# A nanobody against SH3 domain-binding glutamic acid-rich-like protein

A glutamate in an acidic strand lay at the centre of this site on SH3 domain-binding glutamic acid-rich-like protein, with two loops of the starting nanobody gathered around it.

Target sequence: MVIRVFIASSSGSVAIKKRQQDVVRFLEANRIDFEEVDITMSEEQRQWMYKNIPEERQPAQGNPLPPQIFNDDQYCGDYDCFFEAKESNTVFSFLGLKPTLASKESEP

Starting nanobody: QLQLVESGGGLVQAGGSMRLSCAASRNVIFNNAGWHRQAPGKQRELVAKIGILSIYYADSVKGRFTISRDNTKNTVYLQMNSLKVEDTAVYYCAAFDTSTLERYWGQGTQVTVSS

Predicted starting complex, target first:
Amino acid sequence: MVIRVFIASSSGSVAIKKRQQDVVRFLEANRIDFEEVDITMSEEQRQWMYKNIPEERQPAQGNPLPPQIFNDDQYCGDYDCFFEAKESNTVFSFLGLKPTLASKESEP
Amino acid sequence: QLQLVESGGGLVQAGGSMRLSCAASRNVIFNNAGWHRQAPGKQRELVAKIGILSIYYADSVKGRFTISRDNTKNTVYLQMNSLKVEDTAVYYCAAFDTSTLERYWGQGTQVTVSS
């Protein structure tokens, strides 16, 4: 299983850039296997992202904004979902990953 | 299928340098690529990874190894300096093909560091 983080490499938004980095840095610090998928350079991957977010989780207006997080092809959530999981110490559940041998869903 | 071919491995004395190369079989842009290694009797570990937003190094190689890429040659490099005996392993290139959303692995190249 590979965590996929959809990102926009040329976003003009400081907030989006920081959110994307926050996700990536967390995954690195926890040694979670992941790949970055750049939707700026690939219409094909942007459309894949739009189509693979469940309809009930799509934004009411506009298109979903990066970062968007998947486990293989299963949608995990956006930055707000990730941030809530970090605050509640449930990030591994959020990503659909098993906890370590320490039997805790926690950020190290 | 994307094929990755590692080269540049071999025998080197401790304190020496070596550069590994990983070339793709077709024209792809290496936006997400990395080097892993596996020493005898140990699990494969990520050594270095280059992505769009990040460059990662394992703590054991920080300051000694440098990952880079040349998308005009579809090639990723690992420059290894100040090599230690514990760097001895088979080194594997991995790259992520965004068109297929699949990760591909090379067959590996042996690096042996002698004291």

All structures and outcomes here were predicted by models, and none was checked by experiment. Numbering runs sequentially along each chain rather than by an antibody scheme. Each mutant was made from, and compared with, the best design so far, called the current lead. Replaced residues always belonged to the binder, and their contact partners to the target.

## The acidic strand and the CDR3 surface

The first mutant changed glycine 51 to arginine in CDR2 and glutamate 102 to lysine in CDR3. Gly51 had only grazed the target's central glutamate, Glu36, and Glu102 had no lasting contact. The pair was predicted to boost binding, and this mutant became the current lead. Arg51 formed salt bridges with Glu28 and Asp33, hydrogen-bonded to the Phe34 backbone and lay against Phe34 and Glu36. Binder Lys49 also gained bridges to Asp33 and Glu35. Lys102 found no partner, although both replacements plausibly suited the acidic surface by adding positive charge.

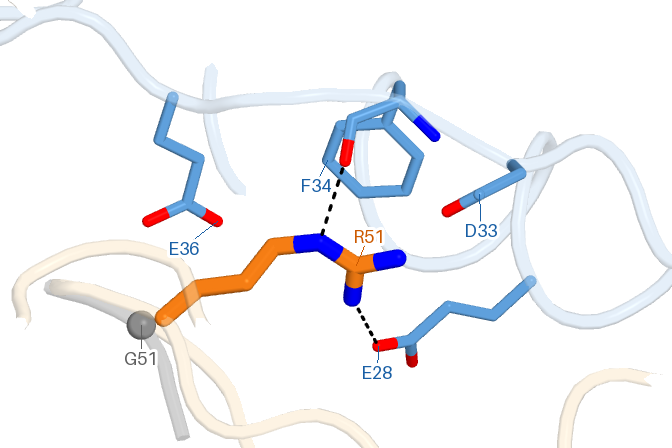
Glycine 51 to arginine, with the old residue in gray, the new in orange and target Glu28, Asp33, Phe34 and Glu36 in blue. Here and below, any dashes link polar atoms that lie close in one sampled model; a bond that most other predictions lack is treated as absent in the text.

Arginine 51 to valine was then paired with leucine 101 to glutamate. Arg51 held the acidic patch, while Leu101 in CDR3 rested on target Arg4, Gln45 and Trp48. Binding was predicted to diminish sharply. No reliable complex emerged, so any explanation is tentative, but the pair removed a positive charge and added a negative one opposite an acidic site.

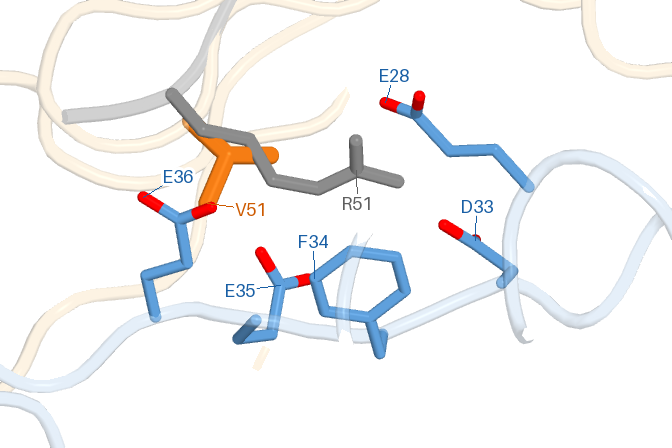
Arginine 51 to valine, overlaid on the earlier pose beside target Glu28 and Asp33 to Glu36.

Another mutant combined arginine 51 to valine with phenylalanine 96 to tyrosine, whose original CDR3 ring touched target Val2, Arg4, Glu35 and Val37. This was predicted to diminish binding greatly. Val51 reached only Glu36, and Tyr96 only Glu35. Valine was probably too short and nonpolar to stand in for arginine, though the ring's lost contacts may also have mattered.

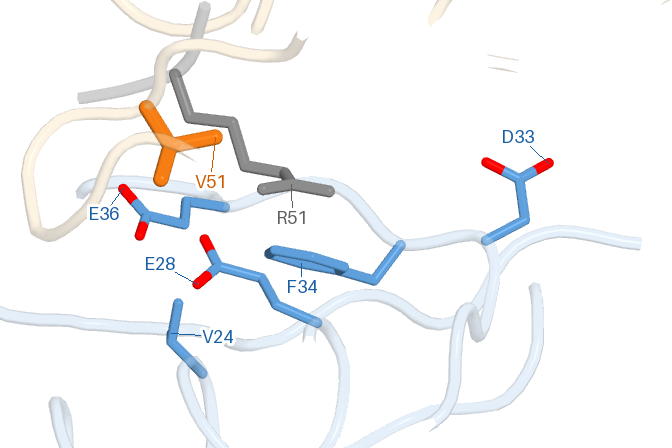
Arginine 51 to valine near target Val24, Glu28, Asp33, Phe34 and Glu36.

Phenylalanine 96 to glutamine and leucine 101 to glutamine altered the CDR3 side chains that covered the target around Arg4, from Val2 to Trp48. Predicted binding diminished steeply, and the binder could not be placed with confidence. Since Arg51 was still present, hydrophobic character seemed important at one or both of these positions.

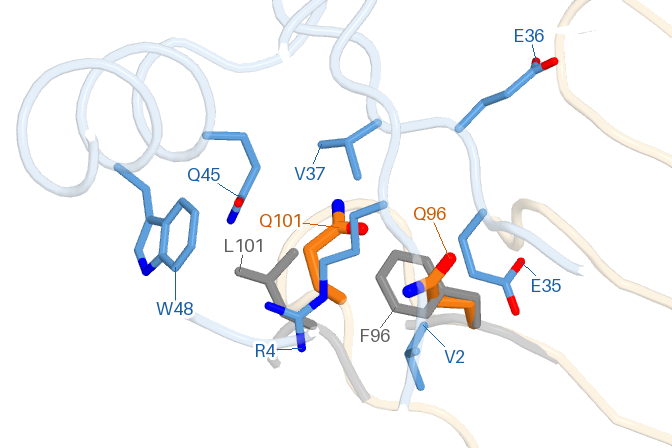
Phenylalanine 96 and leucine 101 to glutamine, overlaid on the earlier pose near target Val2, Arg4, Glu35, Val37, Gln45 and Trp48.

Arginine 51 to tyrosine came with leucine 101 to tryptophan, placing rings at the acidic patch and at the contact with target Arg4, Gln45 and Trp48. The combination was predicted to diminish binding severely. Trp101 extended to Phe6 and Val37, but the backbone hydrogen bond to Arg4 disappeared. Tyr51 still lay against Phe34 and Glu36, without arginine's polar bonds. The wider packing apparently did not make up for these losses.

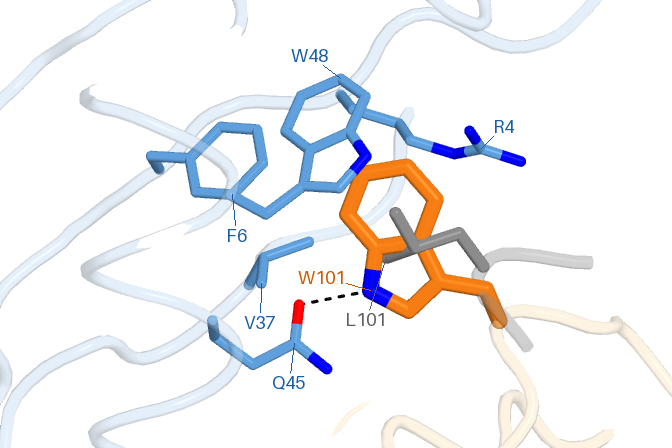
Leucine 101 to tryptophan among target Arg4, Phe6, Val37, Gln45 and Trp48.

Arginine 51 to lysine was tried with arginine 103 to tryptophan in CDR3. Both arginines formed salt bridges with target Asp33, and Arg103 also paired with Glu35. Binding was predicted to diminish markedly, with no trustworthy arrangement of the chains. Lysine retained the charge but lacked arginine's flat hydrogen-bonding group, while tryptophan removed a charge, so either could have been responsible.

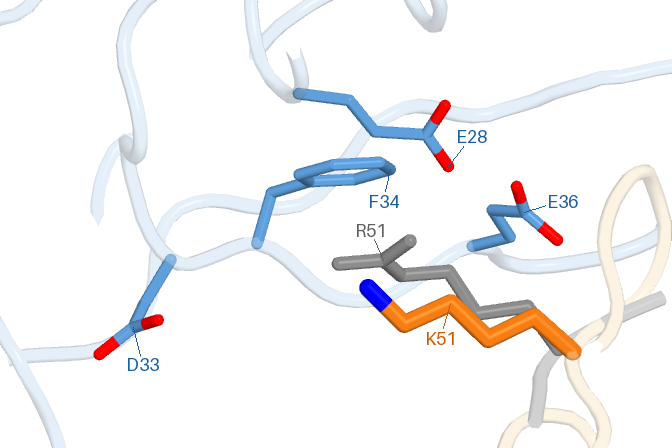
Arginine 51 to lysine beside target Glu28, Asp33, Phe34 and Glu36.

## The helix rim and the Ile7 patch

The next mutant changed valine 28 to phenylalanine in CDR1 and tyrosine 56 to serine in CDR2. Binder Val28 made no persistent contact, and Tyr56 leaned on Glu28 in a target helix. Together they were predicted to boost binding, and both were carried into the current lead. Phe28 had no steady partner, Ser56 still touched Glu28, and binder Thr98 gained contact with Val37. However, binder Arg51 no longer held its salt bridges, Phe96 left Val37, and Leu101 lost its backbone bond to Arg4. These contacts did not readily explain the gain.

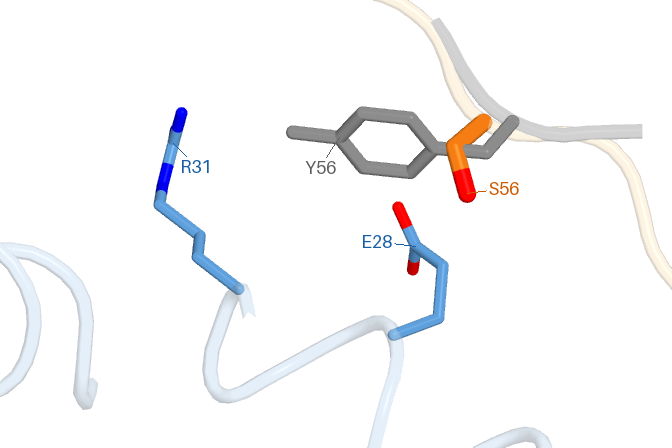
Tyrosine 56 to serine next to target Glu28 and Arg31.

Isoleucine 52 to glutamate was combined with threonine 98 to asparagine. Ile52 in CDR2 nestled against target Ile7, Glu36 and Asp38, while Thr98 in CDR3 touched Val37 and bonded through its backbone to Gln45. The pair was predicted to diminish binding substantially. Asn98 preserved threonine's contacts. Glu52 kept a backbone bond to Glu36 but lost the packing and sat close to Asp38, making charge repulsion a likely contributor.

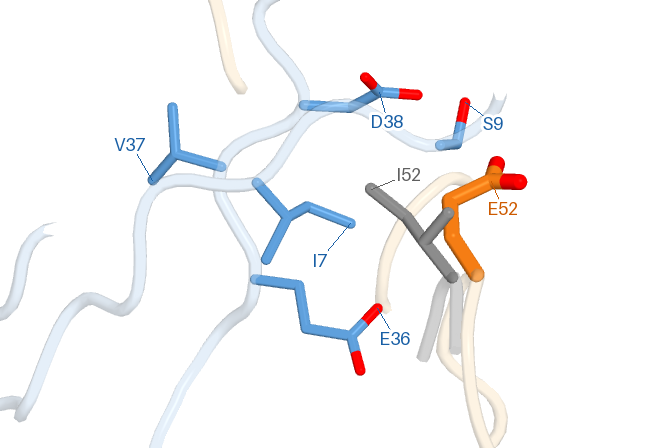
Isoleucine 52 to glutamate near target Ile7, Ser9, Glu36, Val37 and Asp38.

Arginine 51 to alanine accompanied serine 56 to tyrosine. In the current lead, Arg51 bonded to the target's Phe34 backbone and lay on Phe34 and Glu36, while Ser56 met Glu28. Predicted binding was greatly diminished. Ala51 touched only Glu36, Tyr56 merely brushed Glu28 and Arg31, and binder Lys49 lost its salt bridges. Arginine may therefore have supported neighbouring contacts as well as its own.

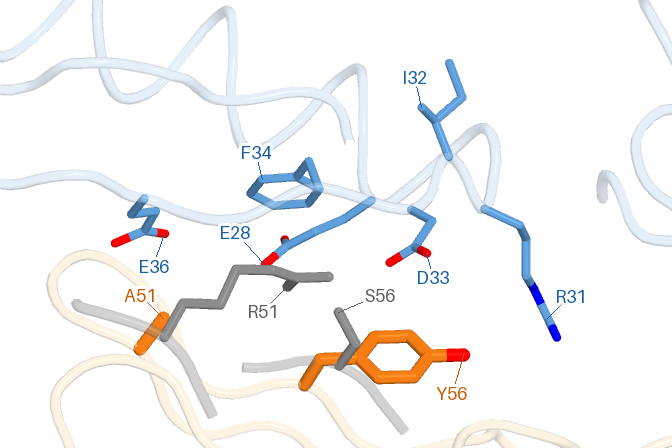
Arginine 51 to alanine and serine 56 to tyrosine, with target Glu28, Arg31, Phe34 and Glu36.

Isoleucine 52 to leucine and serine 54 to asparagine both fell in CDR2. Ile52 covered the target's Ile7 patch, and Ser54 touched Val24 and hydrogen-bonded to Glu36. These replacements were predicted to diminish binding sharply. Leu52 retained the backbone bond but packed only against Asp38, and Asn54 bonded to Glu28 instead of Glu36. The loop seemed sensitive to side-chain shape even when the chemistry was similar.

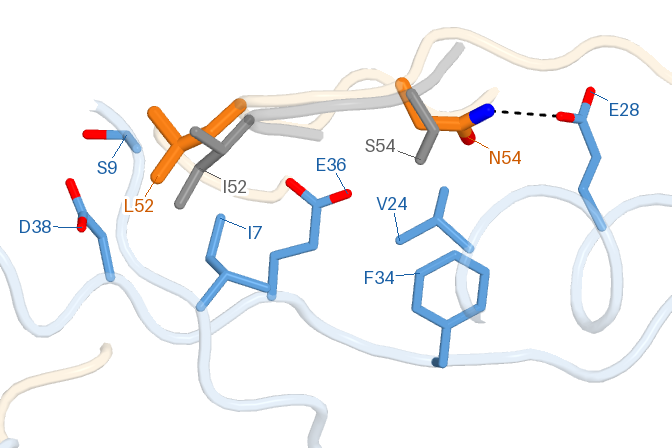
Isoleucine 52 to leucine and serine 54 to asparagine, with target Ile7, Val24, Glu28, Glu36 and Asp38.

## Around Phe34 and Glu36

Arginine 51 to leucine was paired with serine 56 to tyrosine, at the contacts with target Phe34, Glu36 and Glu28. Binding was predicted to diminish by a wide margin. Leu51 kept the packing on Phe34 and Glu36 but could not donate the hydrogen bond, and Tyr56 only skimmed Arg31. Packing alone appeared insufficient at position 51, although the tyrosine may have shared the blame.

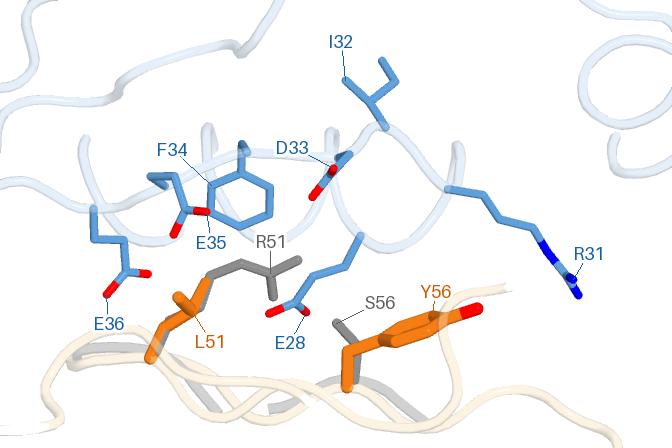
Arginine 51 to leucine and serine 56 to tyrosine, near target Glu28, Arg31, Phe34 and Glu36.

A further mutant carried arginine 51 to tryptophan and phenylalanine 96 to valine. Arg51 lay over target Phe34 and Glu36, and Phe96 now rested on Val2 and Glu35. The mutant's predicted binding diminished heavily, and its position on the target was uncertain. A rigid ring at 51 and a smaller side chain at 96 could each have spoiled the fit.

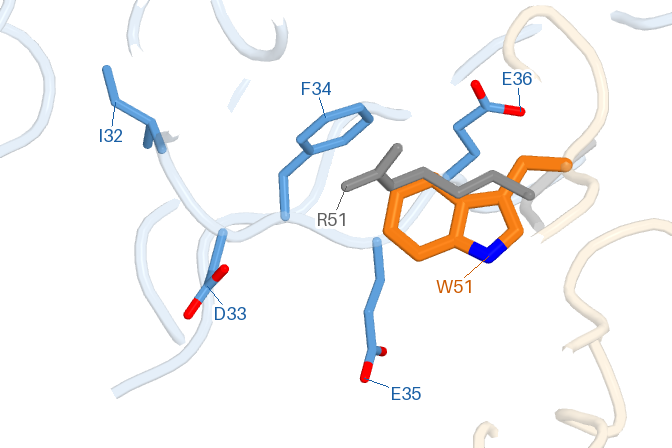
Arginine 51 to tryptophan alongside target Ile32 to Glu36.

Isoleucine 52 to arginine and threonine 98 to leucine replaced the residues on the target's Ile7 patch and at Val37 and Gln45. They were predicted to diminish binding strongly. Arg52 gained a salt bridge with Asp38 and a hydrogen bond to Ser9, and Leu98 added packing on Ser42 and Gln45. Yet isoleucine's packing and backbone bond to Glu36 vanished, as did binder Ser54's bond to Glu36. The new contacts probably could not offset a loosened hold on the strand.

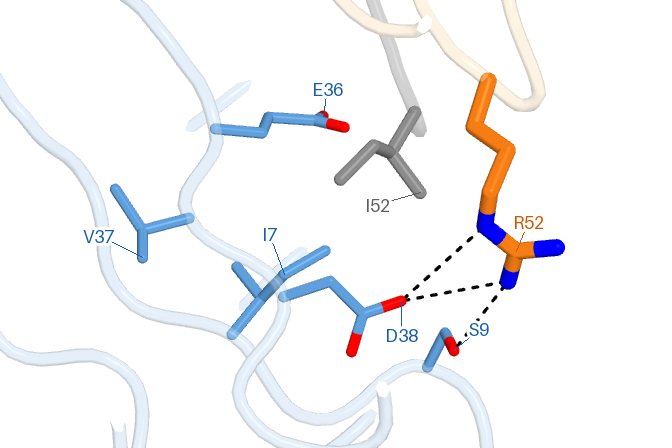
Isoleucine 52 to arginine among target Ile7, Ser9, Glu36, Val37 and Asp38.

Leucine 53 to phenylalanine came with serine 54 to tyrosine. Leu53 in CDR2 touched target Ile7 and Glu36 and bonded through its backbone to Glu36, which was also Ser54's partner. Binding was predicted to diminish steeply. The binder shifted, leaving Phe53 on Ile7 and Tyr54 on Val24 and Glu28, with neither bonded to Glu36. The rings together were probably too bulky for the original fit.

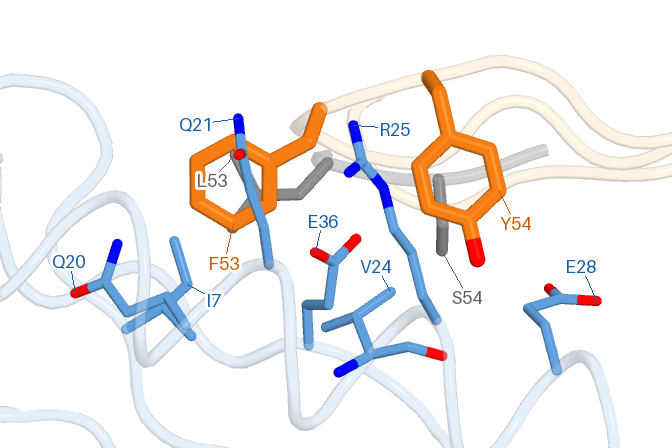
Leucine 53 to phenylalanine and serine 54 to tyrosine, with target Ile7, Gln20, Val24, Glu28 and Glu36.

Arginine 51 to lysine was combined with leucine 53 to arginine. Both old residues touched target Glu36, with Arg51 also on Phe34 and Leu53 on Ile7. This was predicted to diminish binding severely, and no dependable complex was obtained. A charge beside nonpolar Ile7 may have been costly, but its effect could not be separated from that of the lysine.

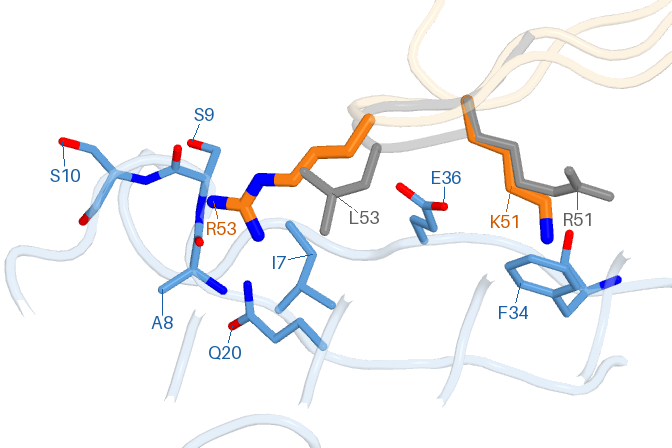
Arginine 51 to lysine and leucine 53 to arginine, overlaid on the earlier pose near target Ile7, Gln20, Phe34 and Glu36.

Arginine 51 to glycine and serine 56 to tyrosine restored the starting residues at the contacts with target Phe34, Glu36 and Glu28. Predicted binding diminished greatly. Gly51 scarcely reached Glu36, Tyr56 had no stable partner, and binder Lys49 lost its bridge to Asp33. Binder Phe28 and Lys102 remained, so they evidently could not sustain the gains by themselves.

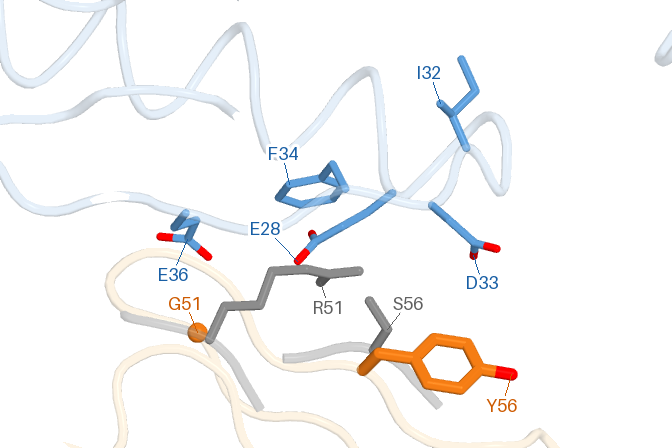
Arginine 51 to glycine and serine 56 to tyrosine, beside target Glu28, Asp33, Phe34 and Glu36.

## The whole interface

The best design combined valine 28 to phenylalanine, glycine 51 to arginine, tyrosine 56 to serine and glutamate 102 to lysine. This set was predicted to boost binding greatly over the start, with moderate confidence in the modelled interface.

Final nanobody: QLQLVESGGGLVQAGGSMRLSCAASRNFIFNNAGWHRQAPGKQRELVAKIRILSISYADSVKGRFTISRDNTKNTVYLQMNSLKVEDTAVYYCAAFDTSTLKRYWGQGTQVTVSS

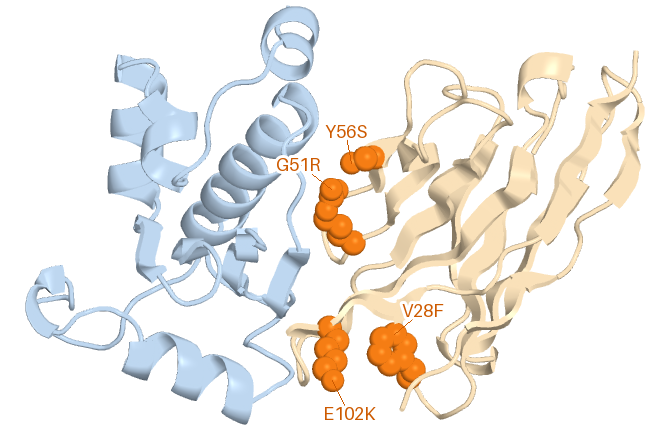
The final complex, with the target in pale blue, the binder in pale orange and side chains that differ from the start as orange spheres.

The predictions favored a binder whose CDR2 gripped the strand around target Glu36. That meant arginine at 51 to reach the Phe34 backbone, aliphatic Ile52 and Leu53 to cover Ile7 while bonding through their backbones to Glu36, and small serines at 54 and 56 facing the helix. Binder Asn32 bonded to the Glu36 backbone, Lys49 and Arg103 supplied positive charge for the Asp33 and Glu35 patch, and framework Asp59 paired with target Arg31. In CDR3, hydrophobic Phe96 and Leu101 covered target Val2 and Arg4, while Thr98 met Val37 and Gln45.

The predictions disfavored mutants that gave up Arg51, put charge at 52 or 53, enlarged 53 and 54, or made 96 and 101 polar. Because replacements came in pairs, these preferences at single positions remain inferences.